Q: The target is an L,D-transpeptidase from Cyanophyceae: MTMRITIDLSDRRLTLYQGDTILHSYPIAVGREGWQTPTGEFEVQQMVQDPAWMNPFTREVIDGGHPRNPLGSYWIGFWTDGTNWVGMHGTPNPETVGTAASHGCIRLYNDDIQALFAQVRMGTPVTVVP

The starting binder is a nanobody, numbered sequentially: QVQLVESGGGLVQAGGSLRLSCAASGRTSSILTNGWFRQAPGKEREFVAAIYRNSGITYYADSVKGRFTISRDNAKNTVYLQMNSLKPEDTAVYYCAASRAVNYPTDERAYAYWGQGTQVTVSS

The predicted pose of the binder on its target:
Amino acid sequence: MTMRITIDLSDRRLTLYQGDTILHSYPIAVGREGWQTPTGEFEVQQMVQDPAWMNPFTREVIDGGHPRNPLGSYWIGFWTDGTNWVGMHGTPNPETVGTAASHGCIRLYNDDIQALFAQVRMGTPVTVVP
Amino acid sequence: QVQLVESGGGLVQAGGSLRLSCAASGRTSSILTNGWFRQAPGKEREFVAAIYRNSGITYYADSVKGRFTISRDNAKNTVYLQMNSLKPEDTAVYYCAASRAVNYPTDERAYAYWGQGTQVTVSS
């Protein structure tokens, strides 16, 4: 019953544990230089299917389900600076998974984020290591 | 879709308190953030307070911090704004709003749903 997530930024892997047992390991995109994903101990604090998203530069709102929405179909948020959030999400650009290409968020393949979303809940621990 | 109805506005003397309510109906499960905005005569509408539905994280405009408290009752789909130590400059029409966006809770452009507003008047 003790689900937890570990995100390894240098290996670009997300691992889902049940207790000490690895349930799944997923490749991820992470924040690029200048946009580093925060490290530390966090908890899942947002879970949304078909999230809408405001572009922080243009302030355009892109509805959930739209092809241009960078979050894909599932969002799991775990860190905020008071205005924006960092989280785990899908992507319309699967070719970036496994790279340091984001502005701080964790990208997964769409099938992988769907599977992860089904197995975690609000309050699930999230550990992010360099 | 989502309908928002404010209540609890009125006339109050400076230093007094009011509690505004915002009842939500419709497809409320998609709402991530509830917010309060206000517009005084001759001024632009401004952010007052916001609360994330699931985490309960709150944000406040500097002008109301320490005096106003946003809260919600998820079972009743109702958001509240407790306004204490009211000042004449708090006089405005107060709007309840709701957003589906995961970010920018202080920007009114992130909010898709709006109530019709309730008048708050603070006399000196």
């Amino acid at each position: 019953m003790t689900m937890r997530i570990t995100i390894d930024l240098s290996d670009r892997r997300l691992t889902l544990y049940q207790g000490d047992t690895i349930l799944h390991s997923y490749p991820i995109a992470v924040g690029r230089e200048g946009w580093q994903t925060p490290t530390g101990e966090f908890e899942v604090q947002q879970m949304v299917q078909d999230p809408a998203w405001m572009n922080p530069f243009t302030r355009e709102v892109i509805d959930g389900g739209h092809p241009r929405n960078p979050l894909g179909s599932y969002w799991i948020g775990f860190w905020t600076d008071g205005t924006n959030w960092v989280g785990m999400h899908g992507t319309p650009n699967p070719e970036t998974v496994g790279t340091a290409a984001s502005h701080g968020c964790i990208r997964l393949y769409n099938d992988d984020i769907q599977a992860l979303f089904a197995q975690v809940r609000m309050g699930t621990p999230v550990t992010v290591v360099p | 879709q989502v309908q928002l109805v404010e209540s609890g506005g009125g006339l109050v003397q400076a230093g007094g308190s009011l509690r505004l309510s915002c009842a939500a109906s419709g497809r409320t499960s998609s709402i991530l953030t509830n917010g309060w905005f206000r517009q005084a005569p001759g001024k632009e509408r401004e952010f007052v307070a916001a609360i994330y539905r699931n985490s309960g994280i709150t944000y406040y405009a500097d002008s109301v911090k320490g005096r106003f408290t946003i809260s919600r009752d998820n079972a009743k789909n109702t958001v509240y704004l407790q306004m204490n130590s009211l000042k004449p400059e708090d006089t405005a029409v107060y709007y309840c709003a709701a957003s589906r966006a995961v970010n920018y809770p202080t920007d009114e452009r992130a909010y898709a749903y709006w109530g019709q507003g309730t008048q708050v008047t603070v006399s000196s």

All structures and binding outcomes here are computed predictions, not measurements.

Binder Asn103, in CDR3, touches target Met54 and Asn84, hydrogen-bonding to the former's backbone and to the latter. Does Asn103Asp improve or worsen binding?

A: It is predicted to worsen it, and no reliable pose emerges. Aspartate adds a charge and cannot donate hydrogen bonds as the amide does, which may explain the loss. The starting design remains the template, the best design so far.

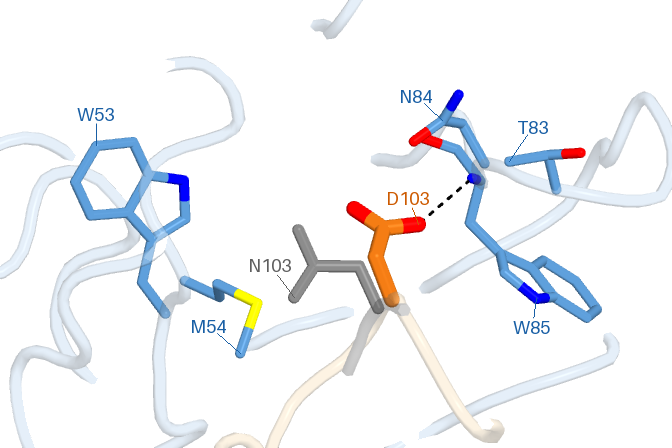
Asn103Asp near target Met54 and Asn84, with the old side chain gray, the new orange and target residues blue. In every panel, a dashed line is a polar contact in that particular model; a bond that most other predictions lack is treated as absent in the text.

Q: Binder Ile57, in CDR2, rests on target Trp85, while Tyr104, in CDR3, covers target Met54, Pro56, Arg59 and Thr83. Does Ile57Tyr/Tyr104Leu hold the target more firmly?

A: No, far less firmly, by prediction. Without a credible pose, neither change can be singled out.

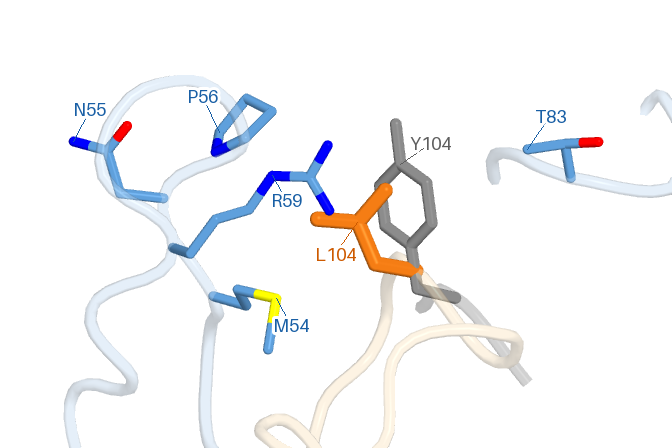
Tyr104Leu near target Met54, Pro56 and Arg59.

Q: Binder Val102, in CDR3, touches target Trp75 and shares a backbone hydrogen bond with target Ala52. Does Val102Gly push affinity up or down?

A: Predicted affinity goes sharply down, and the placement becomes uncertain. Glycine probably leaves a hydrophobic pocket empty and loosens the loop.

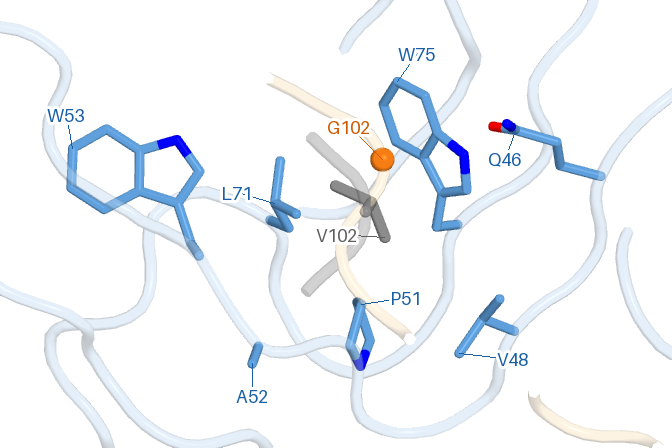
Val102Gly near target Ala52 and Trp75.

Q: Binder Ala110, in CDR3, grazes target Met54 and Val61. Which binds more strongly, Ala110Thr or the template?

A: The mutant, by a wide predicted margin. Thr110 settles against target Met54, as does binder Arg109, and binder Arg100 gains hydrogen bonds to the backbone of target Asp50 and Ala52. The larger side chain plausibly fills a gap and seats the loop better. This becomes the template.

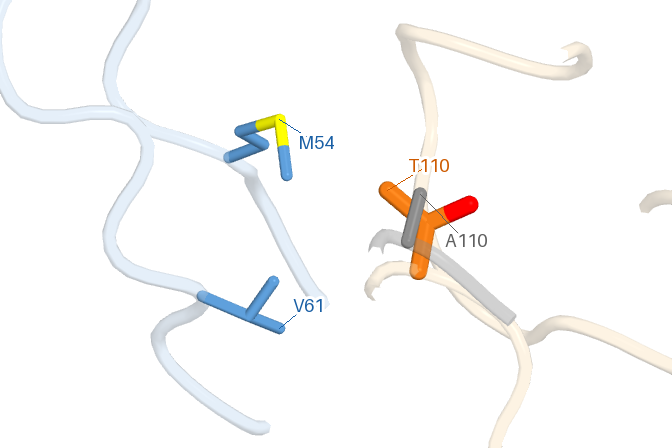
Ala110Thr beside target Met54 and Val61.

Q: Binder Tyr59, in CDR2, lies against target Gly82 and hydrogen-bonds to its backbone. True or false: Tyr59Gln weakens binding?

A: False; it is predicted to bind better. Gln59 still touches target Gly82, whose backbone now bonds to binder Tyr52 instead. A slimmer side chain may suit this target loop, although two hydrogen bonds disappear elsewhere. The change joins the template.

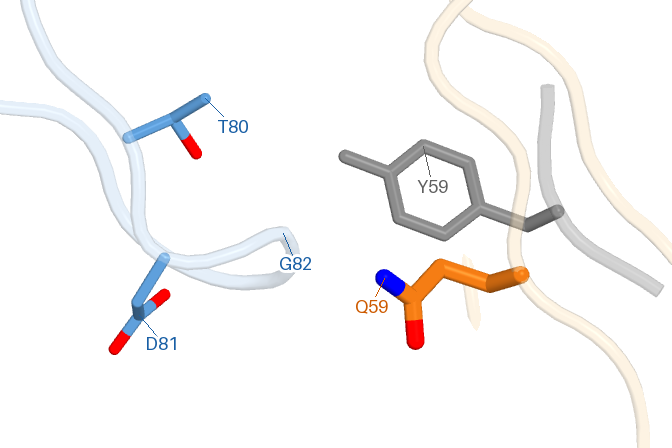
Tyr59Gln beside target Thr80, Asp81 and Gly82.

Q: Binder Arg100, in CDR3, now meets the target through a backbone hydrogen bond with Ala52. Does Arg100Lys improve or worsen binding?

A: Neither; the prediction looks neutral. Lysine keeps both the charge and that bond, which needs no particular side chain. The template keeps arginine.

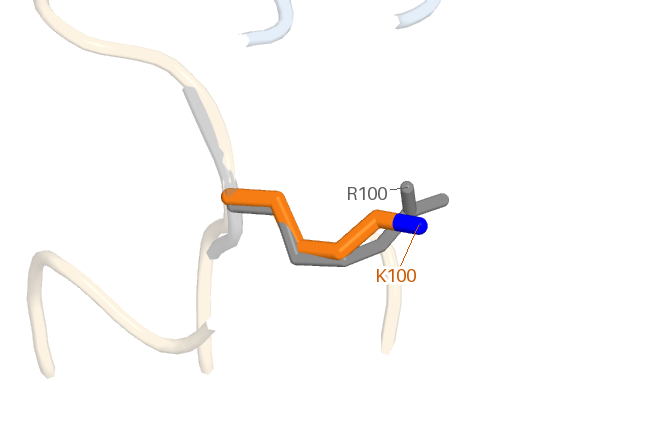
Arg100Lys, with no target residue near enough to draw.

Q: Binder Leu32, in CDR1, touches target Val48. Binder Tyr52, in CDR2, leans on target Trp85 and hydrogen-bonds to it and to Gly82. Is the target held more firmly with Leu32Phe/Tyr52Ile?

A: No, the modelled grip is much weaker. Both new residues keep their packing partners, but isoleucine cannot make the tyrosine's hydrogen bonds, and binder Val102 and Asn103 lose some too. The missing hydroxyl is a reasonable suspect, though phenylalanine's bulk could contribute.

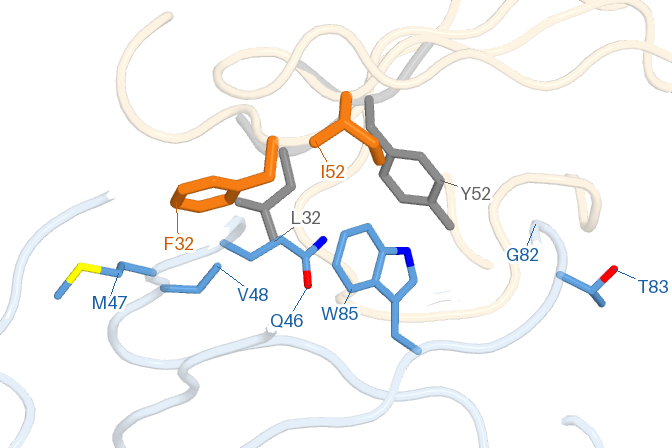
Leu32Phe/Tyr52Ile near target Val48, Gly82 and Trp85.

Q: Binder Val102 now touches target Leu71 and Trp75, and its backbone bonds to target Gln46, Ala52 and Trp85. Which way does Val102Leu move affinity?

A: Neither way, the prediction suggests. Leucine keeps those bonds and contacts target Pro51, Trp53, Trp75 and Trp85. The pocket seems to accept a slightly larger aliphatic group without rewarding it, so valine stays.

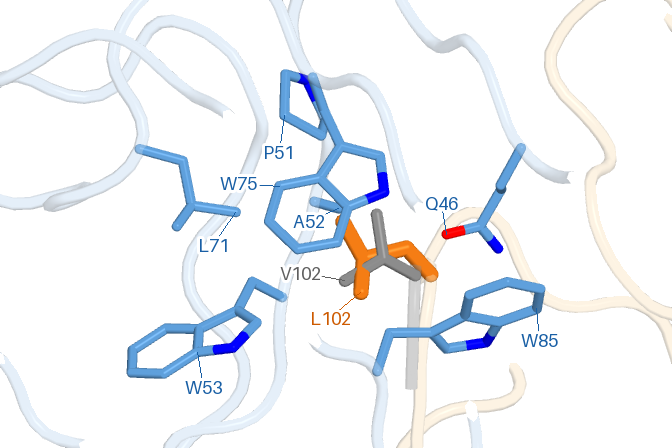
Val102Leu among target Pro51, Trp53, Trp75 and Trp85.

Q: Binder Tyr104 spans target Met54, Pro56, Arg59, Thr83 and Asn84. How does Tyr104Thr rank against the template?

A: The template is predicted to bind far more strongly. Threonine keeps the backbone bond to target Thr83 but packs only against Met54, and binder Val102 and Asn103 lose hydrogen bonds. It is probably too short to cover this patch.

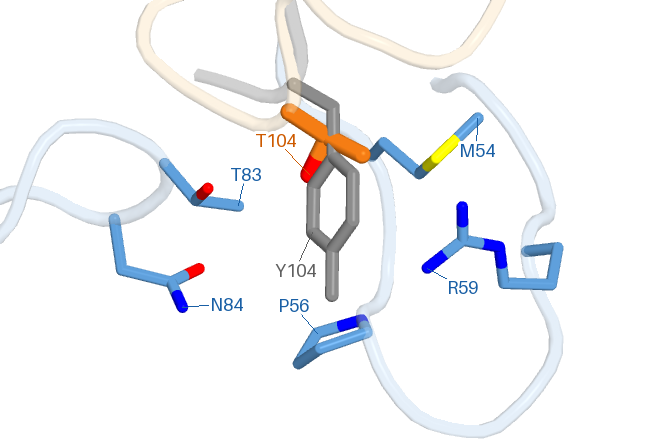
Tyr104Thr near target Met54, Pro56 and Thr83.

Q: Binder Asn54, in CDR2, touches target Met122. True or false: with Asn54Gly, the binder no longer binds as well?

A: False; it is expected to bind just as well. Glycine hardly reaches target Met122, so that contact seems to contribute little. The template is unchanged.

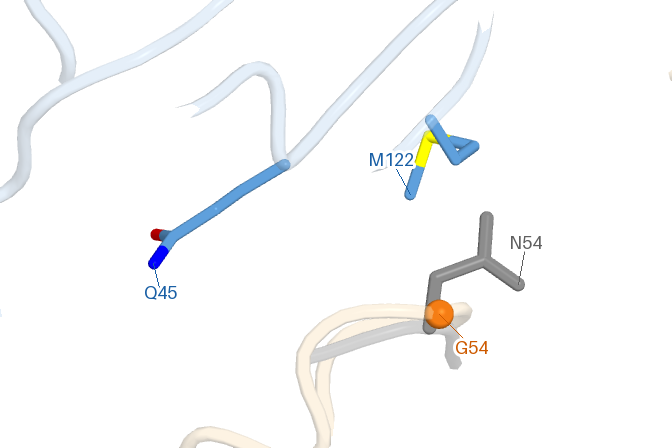
Asn54Gly near target Gln45 and Met122.

Q: Binder Leu32 sits against target Val48. Does Leu32Pro help or hurt binding?

A: Neither, in the prediction. Proline only brushes target Gln46 and Val48, while binder Val102 picks up contact with Val48, perhaps compensating. Leucine stays.

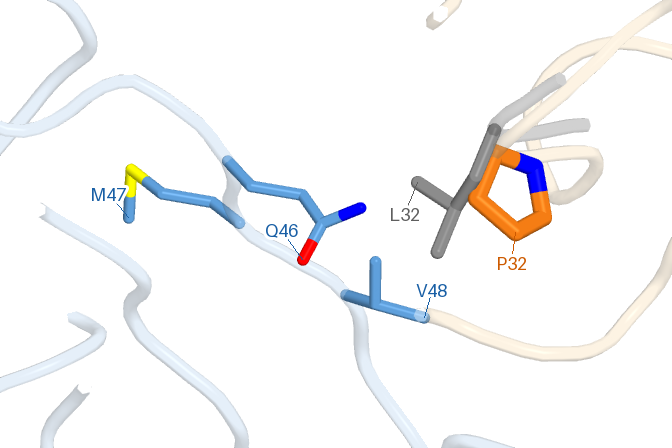
Leu32Pro beside target Gln46 and Val48.

Q: Binder Ala101, in CDR3, touches target Ala52, and binder Leu32 still touches target Val48. Does Leu32Val/Ala101Val give a firmer hold?

A: Yes, the computed hold is firmer. Val32 keeps its contact, Val101 extends to target Trp53 and Met54, and binder Val102 gains target Val48, Pro51 and Trp53. Broader hydrophobic packing is the likely reason, though the credit cannot be divided. Both changes enter the template.

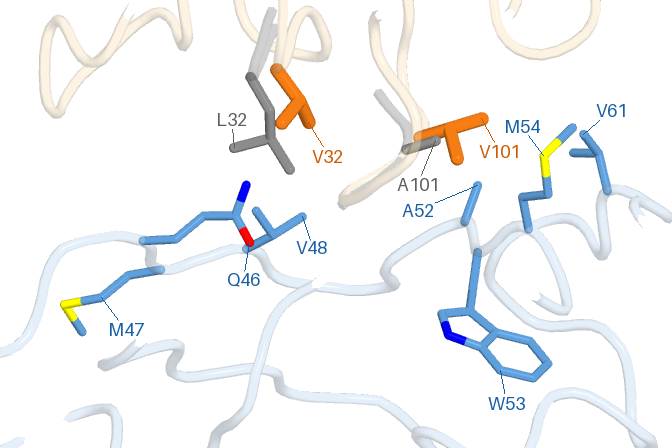
Leu32Val/Ala101Val near target Val48, Ala52, Trp53 and Met54.

Q: Binder Val102 now nestles among target Val48, Pro51, Trp53 and Trp75. Does Val102Trp raise or lower affinity?

A: It lowers predicted affinity greatly, leaving no trustworthy pose. The indole is probably too large for a pocket that accommodates valine or leucine.

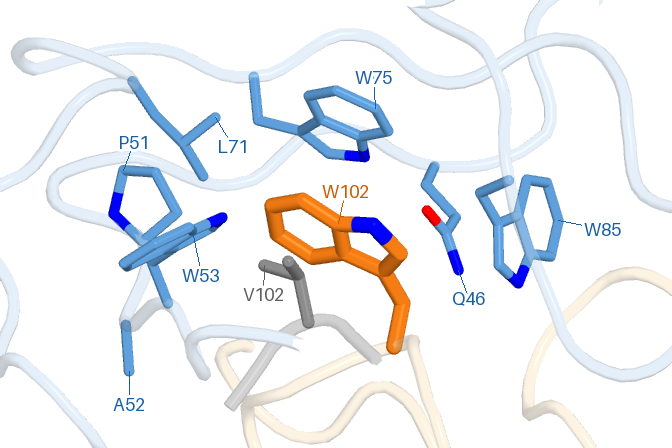
Val102Trp among target Pro51, Trp53 and Trp75.

Q: Binder Pro105, in CDR3, rests on target Thr83. Which is the stronger binder, Pro105Gly or the template?

A: The template, by a large computed margin. Glycine scarcely meets target Thr83, and binder Val102 and Asn103 lose hydrogen bonds to target Trp85 and Asn84. Proline's rigid ring may hold its neighbors in position.

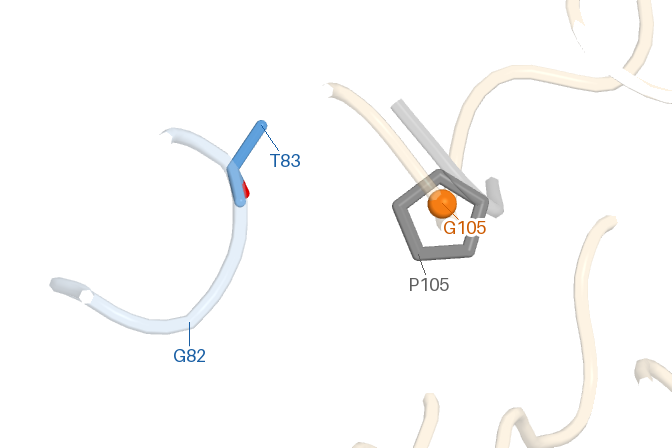
Pro105Gly beside target Gly82 and Thr83.

Q: Binder Val32 contacts target Val48. True or false: Val32Ile costs binding strength?

A: False; predicted strength is about the same. Isoleucine makes the same contact, so the extra carbon apparently adds little. The template keeps valine.

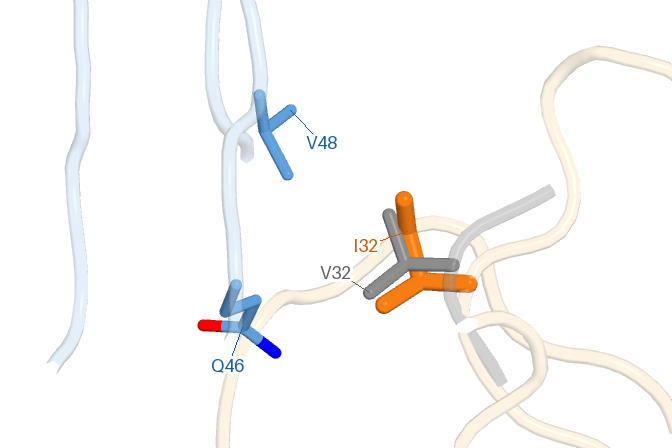
Val32Ile beside target Gln46 and Val48.

Q: Binder Gln59 touches target Gly82, while binder Tyr104 covers its patch around target Pro56 and hydrogen-bonds to target Asn84. Does Gln59Tyr/Tyr104Leu improve or worsen binding?

A: It worsens predicted binding considerably. Tyr59 takes over the bond to target Gly82 from binder Tyr52, and Leu104 packs only against target Met54 and Pro56. Undoing a favorable change probably contributes, but this pair cannot show how much.

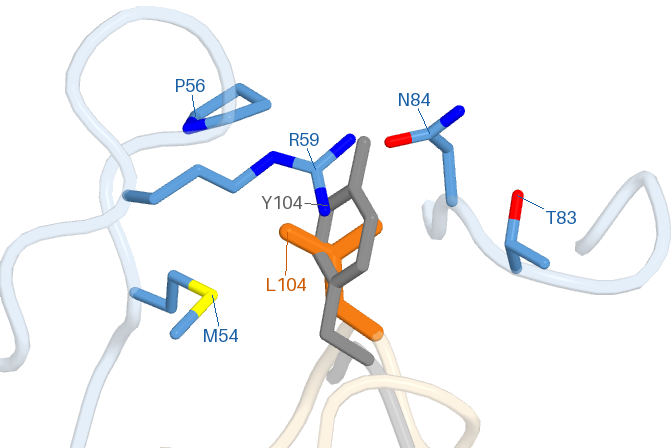
Tyr104Leu near target Met54, Pro56 and Asn84.

Q: Binder Val102 fills the pocket by target Trp53 and Trp75, and binder Asn103 hydrogen-bonds to target Met54 and Asn84. Does Val102Tyr/Asn103Leu bind more firmly?

A: No, far less firmly in the prediction, with no dependable pose. Tyrosine may crowd the pocket, and leucine lacks the amide's hydrogen bonding; either could be responsible.

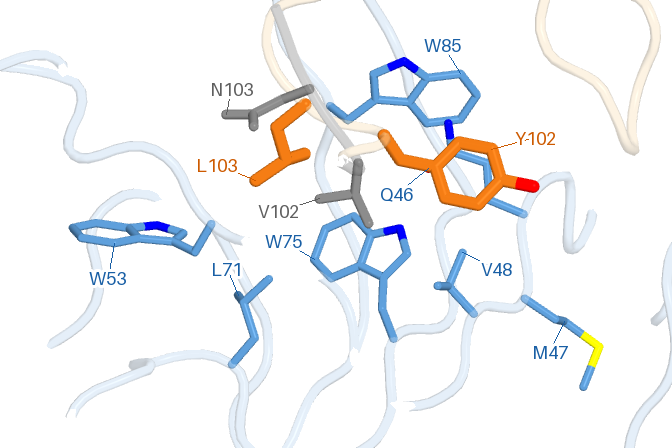
Val102Tyr/Asn103Leu near target Trp53, Trp75 and Trp85.

Q: Binder Tyr104 lies across target Met54, Pro56, Arg59, Thr83 and Asn84. Does Tyr104Leu alone send affinity up or down?

A: Neither direction, as modelled, so tyrosine stays. Leucine covers target Met54, Pro56 and Thr83 and keeps the backbone bond to Thr83, while binder Gln59 and Thr106 gain contact there. Sufficient hydrophobic reach seems to matter more than a ring. The loss with Gln59Tyr/Tyr104Leu therefore points to Tyr59 or to the combination.

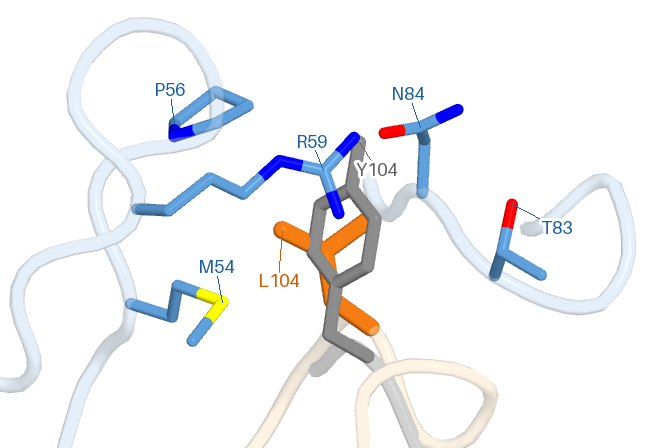
Tyr104Leu near target Met54, Pro56 and Thr83.

Q: Which design is best overall?

A: The one carrying Leu32Val/Tyr59Gln/Ala101Val/Ala110Thr, which has a confidently modelled interface and is predicted to bind far better than the starting design.

Its sequence is: QVQLVESGGGLVQAGGSLRLSCAASGRTSSIVTNGWFRQAPGKEREFVAAIYRNSGITQYADSVKGRFTISRDNAKNTVYLQMNSLKPEDTAVYYCAASRVVNYPTDERTYAYWGQGTQVTVSS

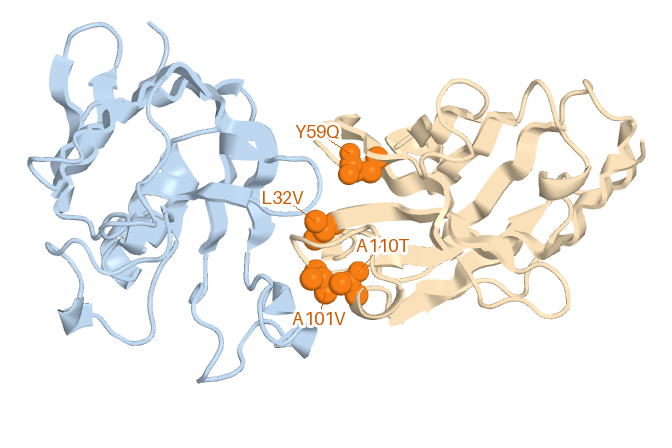
The final complex, target pale blue and binder pale orange, with changed side chains as orange spheres.

Q: What does this target want from a binder?

A: The predictions favor an interface carried by CDR3. Binder position 102 needs a medium aliphatic side chain, valine or leucine, in the pocket by target Trp53 and Trp75, with its backbone bonded to target Gln46, Ala52 and Trp85. Binder Asn103 offers a neutral amide to target Met54 and Asn84. Position 104 takes tyrosine or leucine over target Met54 and Pro56, and Pro105 likely braces the loop.

Around that core, the predictions favor binder Thr110 against target Met54, Gln59 beside target Gly82, and Val32 together with Val101. Binder Tyr52 looks worth keeping for its hydrogen bonds, though it is never changed alone. Binder position 32 tolerates several nonpolar residues, 54 accepts glycine and 100 accepts lysine.

The predictions argue against glycine or large aromatics at binder position 102, aspartate at 103, a short side chain like threonine at 104, and glycine at 105.